# A nanobody against the ribonuclease P protein

Our starting design is a 124-residue nanobody, and it sits across a helix, strands and loops of its target, the protein component of ribonuclease P from Nitrosomonadales.

The target: MGSEPNKVATLPRSFRLSRQQGFTRILQVKARTNSWFAVHTKANVSGHARLGISVSKRVLPAATQRNKVKRLIRECFRRNARCGLTNDVVIRLRKPLVDKKDIAIARVALNESLISVLATK

The starting nanobody: QVQLVESGGGLVQAGDSLRVSCAGSGFNFELALMGWFRQAPGKEREFVASIGDDGSTNYADSVRGRFTISRDNAESMMYLQMNSLKPEDTAVYYCAAGIDVDGDTDREEEYGYWGQGTQVTVSS

Structure prediction before any mutation:
């Protein structure tokens, strides 16, 4: 089985952080914040990275725009998980992200934040 | 240790005002979605009001216009000003803290930390 487009495009359930398992506990840790994202990380016992996403309809009313940002977040997470990230990570969108120029900048900033988490292990 | 401690409950007459408070500790209060829920005897707990980390508010229809939620991040306090109280407002009021995930800030699932509650009783 050579190509894995579904694995690249989707995130297995075991890599998803439920609200009950961890969203609220991230309030006990500092966030790495850029213009668009707050990135919260906390060590876990699962042995691999888990992702929580917060893209609230209060920040982006249109569902299609929210799905685009969620996809961006998942792509950045998958890249960093393959590079050894093993923390629980919650990524929260802080302000609207619609313009293609801003999306490109935000993607770089998000990757830098996740790389920083990896480096501090 | 995360703690949410409500205060300010009591017995009041219909038409009166009352302010309940919630002190939060052990977490980054300024990042939290904060909310008030209430439970009357024999009923399920229901949403009252929420205030996001950005200050945006949401209210249950039954209290809109009468209740005002606010927060003081410097003091890690949340407040609920309750005006024009009715006997139907009699309940235990719970402070809750969480993360705004989907924007459904009236859902208990958004809140992971809960206080013990403070009793508010409104007599006619």
């Amino acid at each position: 089985m050579g190509s894995e487009p579904n694995k690249v495009a989707t995130l297995p359930r075991s890599f998803r952080l439920s609200r009950q398992q961890g969203f609220t506990r991230i309030l006990q840790v500092k966030a790495r914040t850029n213009s668009w994202f707050a990135v919260h990380t906390k060590a876990n016992v699962s042995g691999h990275a888990r992702l929580g996403i917060s893209v609230s309809k209060r920040v982006l009313p249109a569902a299609t725009q929210r799905n685009k940002v969620k996809r961006l977040i998942r792509e950045c997470f998958r890249r960093n998980a393959r590079c050894g990230l093993t923390n629980d990570v919650v990524i929260r969108l802080r302000k609207p992200l619609v313009d293609k120029k801003d999306i490109a900048i935000a993607r770089v900033a998000l990757n830098e934040s996740l790389i920083s988490v990896l480096a501090t292990k | 240790q995360v703690q949410l401690v409500e205060s300010g409950g009591g017995l009041v007459q219909a038409g009166d005002s009352l302010r309940v408070s919630c002190a939060g500790s052990g977490f980054n209060f300024e990042l939290a979605l904060m909310g008030w829920f209430r439970q009357a005897p024999g009923k399920e707990r229901e949403f009252v009001a929420s205030i996001g980390d950005d200050g945006s508010t949401n209210y249950a229809d039954s209290v809109r216009g009468r209740f005002t939620i606010s927060r003081d991040n410097a003091e890690s306090m949340m407040y609920l000003q309750m005006n024009s109280l009715k006997p139907e407002d009699t309940a235990v009021y719970y402070c809750a803290a969480g993360i705004d995930v989907d924007g459904d800030t009236d859902r208990e699932e958004e809140y992971g930390y809960w206080g013990q509650g403070t009793q508010v009783t409104v007599s006619s």

We number each chain sequentially, without an antibody scheme. Every structure and every effect on binding here is a computational call from a predicted interface, not a measurement.

The binder's CDR1 rests on target L27, while CDR2 forms salt bridges with target R58 and R92. CDR3 lies against the helix carrying target F23, T24 and L27, then follows the target's backbone from S54 to K57, pairing acidic side chains with target R19, K57 and R58. We compare each candidate with the working design, the best so far.

## I99->L

The I99->L variant is predicted to bind about as strongly as the start. In CDR3, isoleucine packs against target I26 and L27; leucine keeps L27 and trades I26 for F23. Binder A32 and G103 lose contacts, at no apparent net cost. This greasy patch seems to accept either shape, and we keep isoleucine.

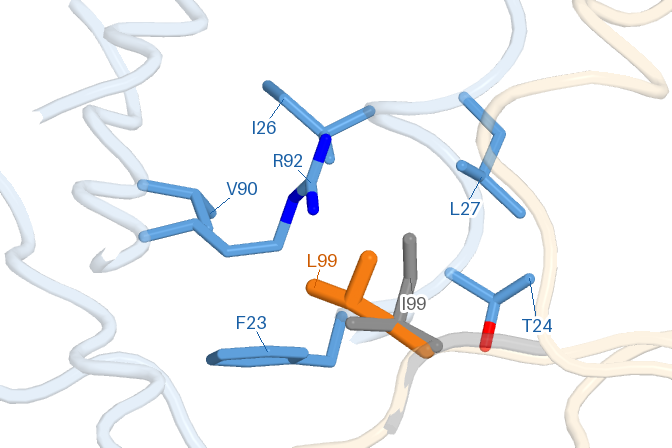
I99->L near target F23, I26 and L27, with the old side chain gray, the new one orange and target residues blue. Dashes in these pictures mark polar contacts in a single prediction; only those that persist from model to model count as bonds in the text.

## I99->Y/G103->Y

Our calculations indicate that I99->Y/G103->Y disfavors complex formation. Before, I99 lies on the target helix and the backbone of G103 hydrogen-bonds to target S56. Afterwards, the model cannot place the binder reliably. Either ring might crowd the interface, but we cannot tell which, and we take neither.

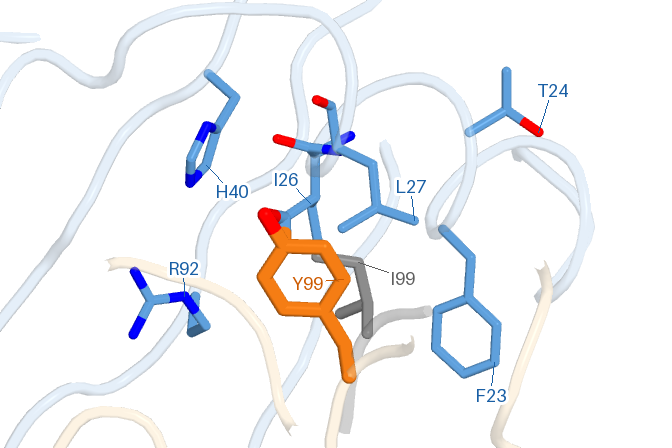
I99->Y, shown with target F23, I26, L27 and R92.

## V101->I

The V101->I variant is expected to bind the target about equally well. Valine and isoleucine at this CDR3 position both lean on target R19 and F23, so the extra carbon finds no new partner. Valine stays for now.

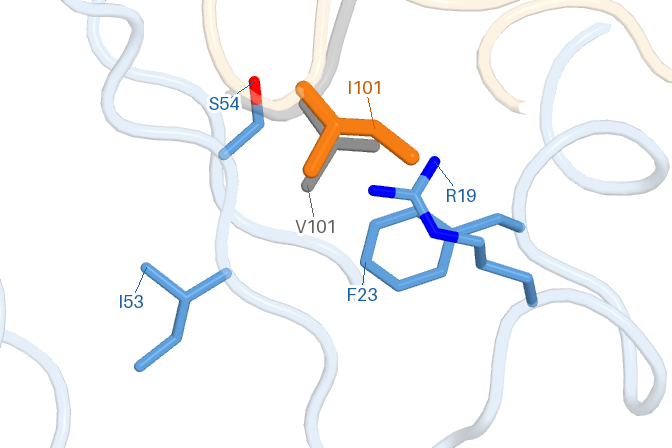
V101->I beside target R19, F23, I53 and S54.

## N58->Y

Relative to the working design, N58->Y is predicted to make a better binder. The CDR2 asparagine has no consistent partner, whereas tyrosine lies against target R58. An aromatic face suits arginine's flat, charged tip, which may explain the gain. Target R58 also picks up a hydrogen bond from binder T105 and loses its salt bridge to binder D54. We carry Y58 forward.

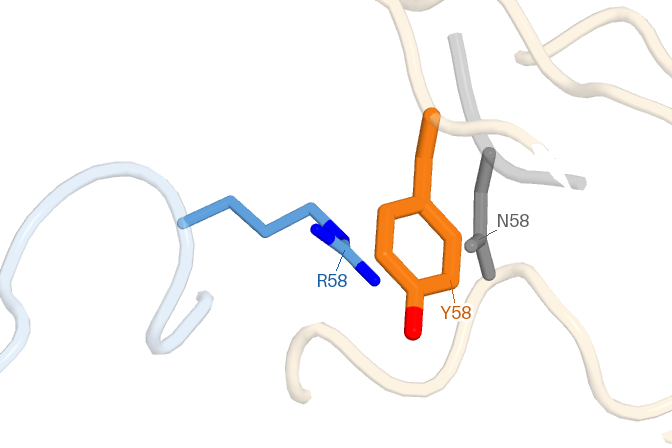
The binder's N58->Y edit next to target R58.

## N28->F

Modelled with the target, the N28->F variant seems a stronger binder. This CDR1 asparagine touches target L27 and hydrogen-bonds to the backbone at L27 and V29. Phenylalanine keeps only the backbone-to-backbone bond with L27, but spreads over target Q28, V29 and K30. Covering that surface apparently outweighs the lost polar contacts. F28 joins the working design.

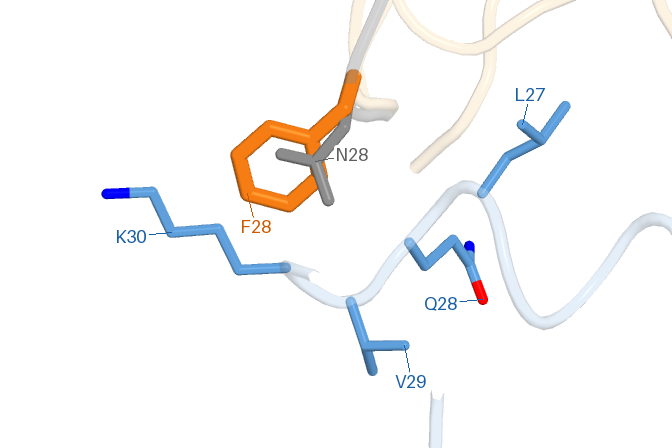
N28->F against target L27, Q28, V29 and K30.

## L31->D

The L31->D variant is predicted to bind more strongly. Leucine, in CDR1, only grazes target L27, V29, H40 and R92. Aspartate is just as loosely engaged, with target K30 and A31 replacing V29, so direct contacts don't explain the gain. A negative charge may simply suit the neighborhood of K30 and R92. We keep D31.

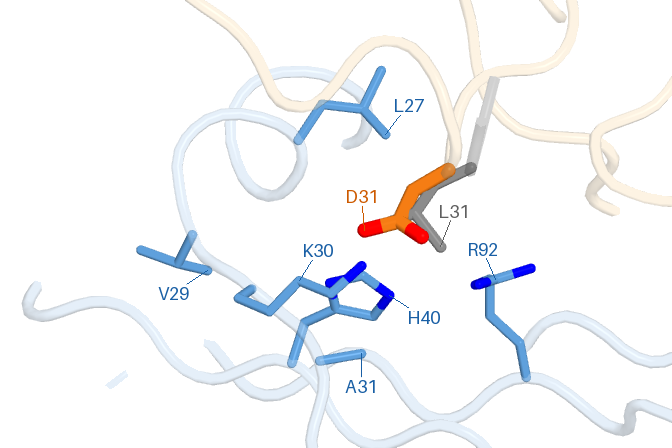
L31->D among target L27, K30, H40 and R92.

## F28->G/G112->A

Our calculations indicate that F28->G/G112->A strongly disfavors complex formation. Glycine at 28 retains the backbone bond to target L27 but uncovers Q28, V29 and K30. In CDR3, position 112 swaps a backbone hydrogen bond to target T24 for packing against it. Binder V2 and Y58 lose their contacts, although D31 gains a salt bridge to target R92. The missing ring is a plausible cause, but this pair does not isolate it. We drop both edits.

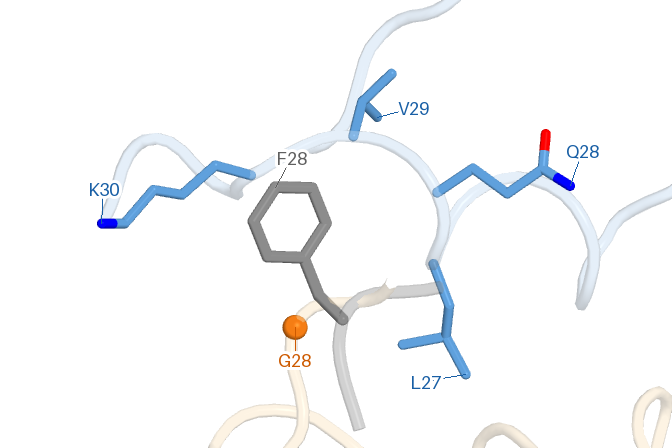
F28->G, with target L27, Q28, V29 and K30.

## A97->M/V101->F

The A97->M/V101->F variant is expected to bind the target better. Alanine hardly reaches target T24, while methionine settles onto T24 and L27. At 101, phenylalanine leaves target R19, keeps F23 and the backbone bond to V55, and extends to G52, I53 and S54. Both edits plausibly fill space that smaller side chains leave open, and we cannot divide the credit.

Around them, binder D31 pairs with target R92, I99 reaches target T24, and Y111 hydrogen-bonds through its backbone to target Q21. Binder A32 leaves target L27, and binder D102 and E110 give up their salt bridges to target R19. Both edits enter the working design.

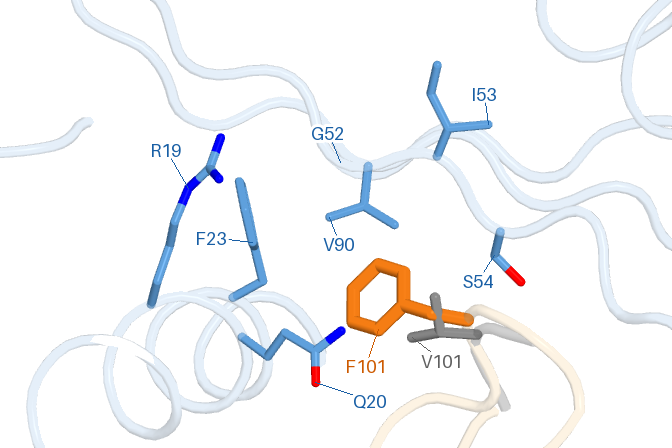
V101->F with target R19, F23, G52, I53 and S54.

## E110->Q

Relative to the working design, E110->Q gives an equivalent binder in the prediction. This CDR3 glutamate now only brushes target Q20, and glutamine only brushes T24. With no salt bridge left to break, the charge seems dispensable. We stay with E110.

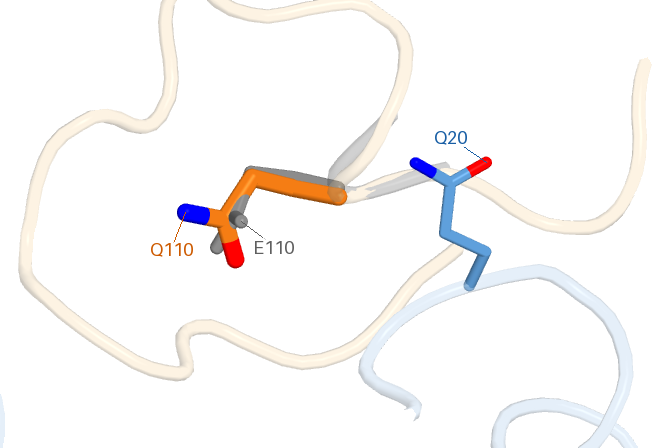
E110->Q near target Q20.

## I99->P

In the model, the I99->P variant looks like a far weaker binder. Isoleucine sits against target F23, T24 and L27; with proline, no dependable arrangement of the complex emerges. Proline reaches less far than isoleucine or leucine and constrains the backbone, either of which could unsettle CDR3. I99 remains.

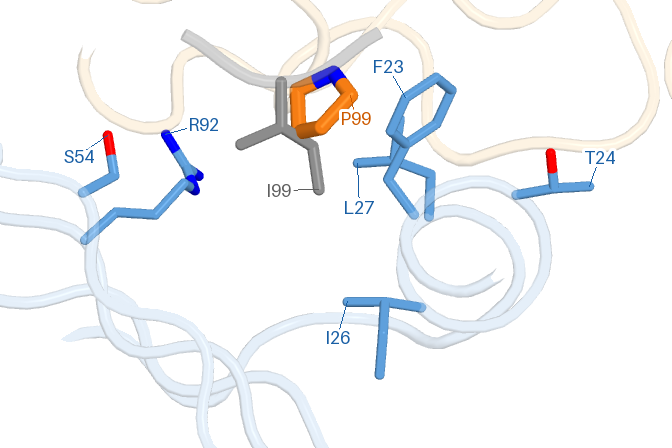
I99->P, shown with target F23, T24 and L27.

## D104->Y

The D104->Y variant is predicted to bind much less strongly. The CDR3 aspartate forms a salt bridge with target K57, and tyrosine can only lie against that lysine. Binder F101 shifts from target G52 toward R19, Y111 loses its bond to target Q21, and E110 pairs with R19 again. Packing appears to be a poor substitute for charge here, so we keep D104.

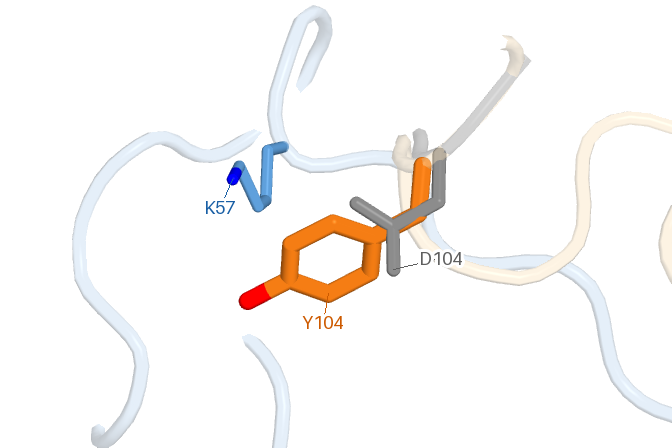
D104->Y beside target K57.

## F28->I

Our calculations indicate that F28->I greatly disfavors complex formation. Isoleucine preserves the backbone bond to target L27 and the packing on V29 and K30, but misses Q28. Binder Y113 also loses target Q28, and M97 loses target L27, while F101, D102 and E110 return to target R19. Being hydrophobic is apparently not enough: the broad ring may help seat the whole interface. F28 stays.

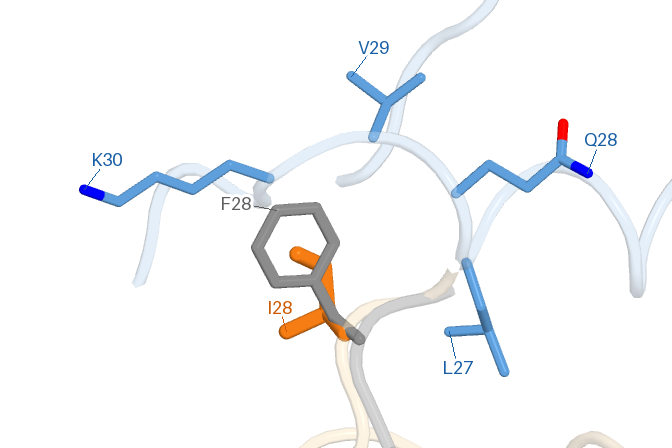
F28->I against target L27, Q28, V29 and K30.

## D104->G

The D104->G variant is computed to bind the target far worse. Glycine makes no lasting contact, so the salt bridge to target K57 disappears, as does binder D102's backbone bond to that lysine. Taken with the tyrosine result, this suggests that the charge pair anchors this stretch of CDR3. Aspartate remains.

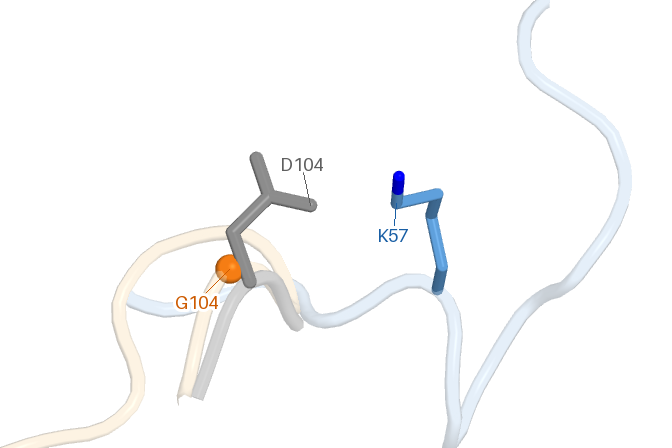
D104->G next to target K57.

## G98->S

Relative to the working design, G98->S is expected to make a much poorer binder. This CDR3 glycine makes only glancing contact with target T24 and L27, yet with serine the binder's placement becomes uncertain. The contacts offer no explanation; perhaps there is no room for a side chain, or the loop needs glycine's backbone freedom. We retain G98.

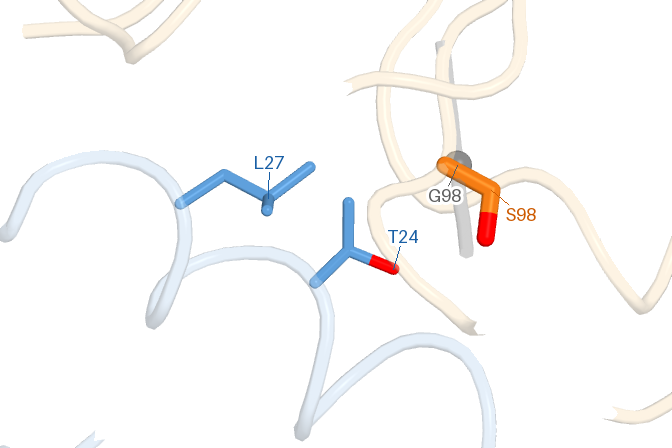
G98->S laid onto the earlier design's pose, with target T24 and L27.

## F28->E/T105->V

Modelled in the complex, F28->E/T105->V appears to bind far more weakly. Glutamate keeps the backbone bond, packs against target L27, V29 and K30, and forms a salt bridge with K30, but it too misses Q28. In CDR3, valine lacks the hydroxyl with which threonine can bond to target R58, and scarcely meets that arginine.

Binder I99, Y111 and Y113 lose contacts along the helix, while D54 regains target R58, and F101 and E110 regain target R19. Either edit could be responsible, and the new salt bridges do not rescue the pair. We keep neither.

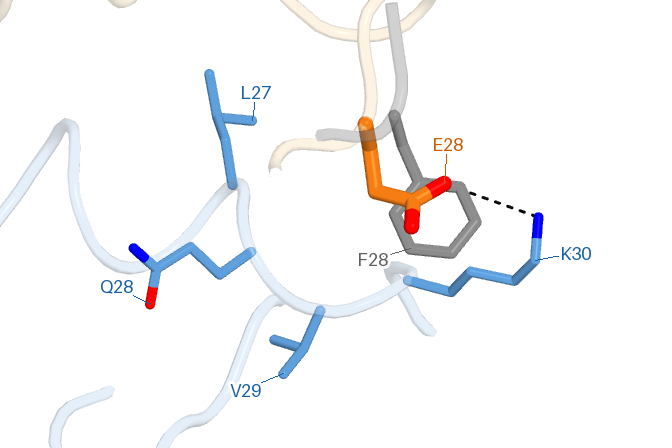
F28->E with target L27, Q28, V29 and K30.

## D104->E/E110->Q

The D104->E/E110->Q variant is predicted to bind about as strongly. Glutamate at 104 maintains the salt bridge to target K57, glutamine at 110 just skims target Q20 and T24, and binder D54 pairs with target R58 again. Position 104 seems to need the charge more than a particular length. The working design stands.

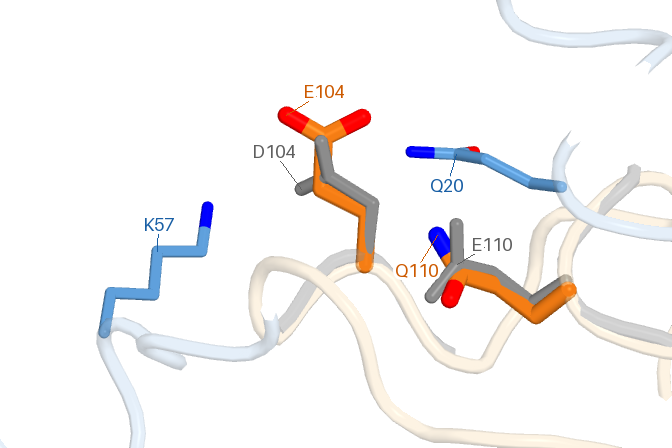
D104->E/E110->Q, with target Q20 and K57.

## What the target wants

The best design overall carries N28->F/L31->D/N58->Y/A97->M/V101->F. It has a confidently modelled interface and is predicted to bind far better than the start.

Its sequence: QVQLVESGGGLVQAGDSLRVSCAGSGFFFEDALMGWFRQAPGKEREFVASIGDDGSTYYADSVRGRFTISRDNAESMMYLQMNSLKPEDTAVYYCAMGIDFDGDTDREEEYGYWGQGTQVTVSS

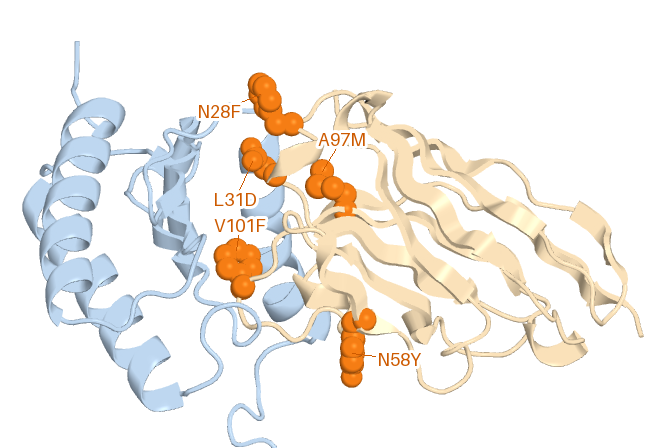
The whole final complex, with the target pale blue, the binder pale orange and side chains that differ from the start as orange spheres.

The predictions favor hydrophobic cover for the target's F23, T24 and L27 and the neighboring strand. The binder supplies isoleucine or leucine at 99, and methionine at 97 together with phenylalanine at 101. They also favor aromatic rings at binder 28, across target Q28 to K30, and at binder 58, against target R58.

Charge appears to help in particular places: aspartate or glutamate at binder 104 for target K57, and aspartate at binder 31 near target R92. Salt bridges to target R19 seem expendable, since they vanish in a predicted improvement and return in several much poorer candidates.

The predictions argue against giving up the ring at 28 or the charge at 104, against proline at 99 or paired tyrosines at 99 and 103, and against even a side chain as small as serine's at 98.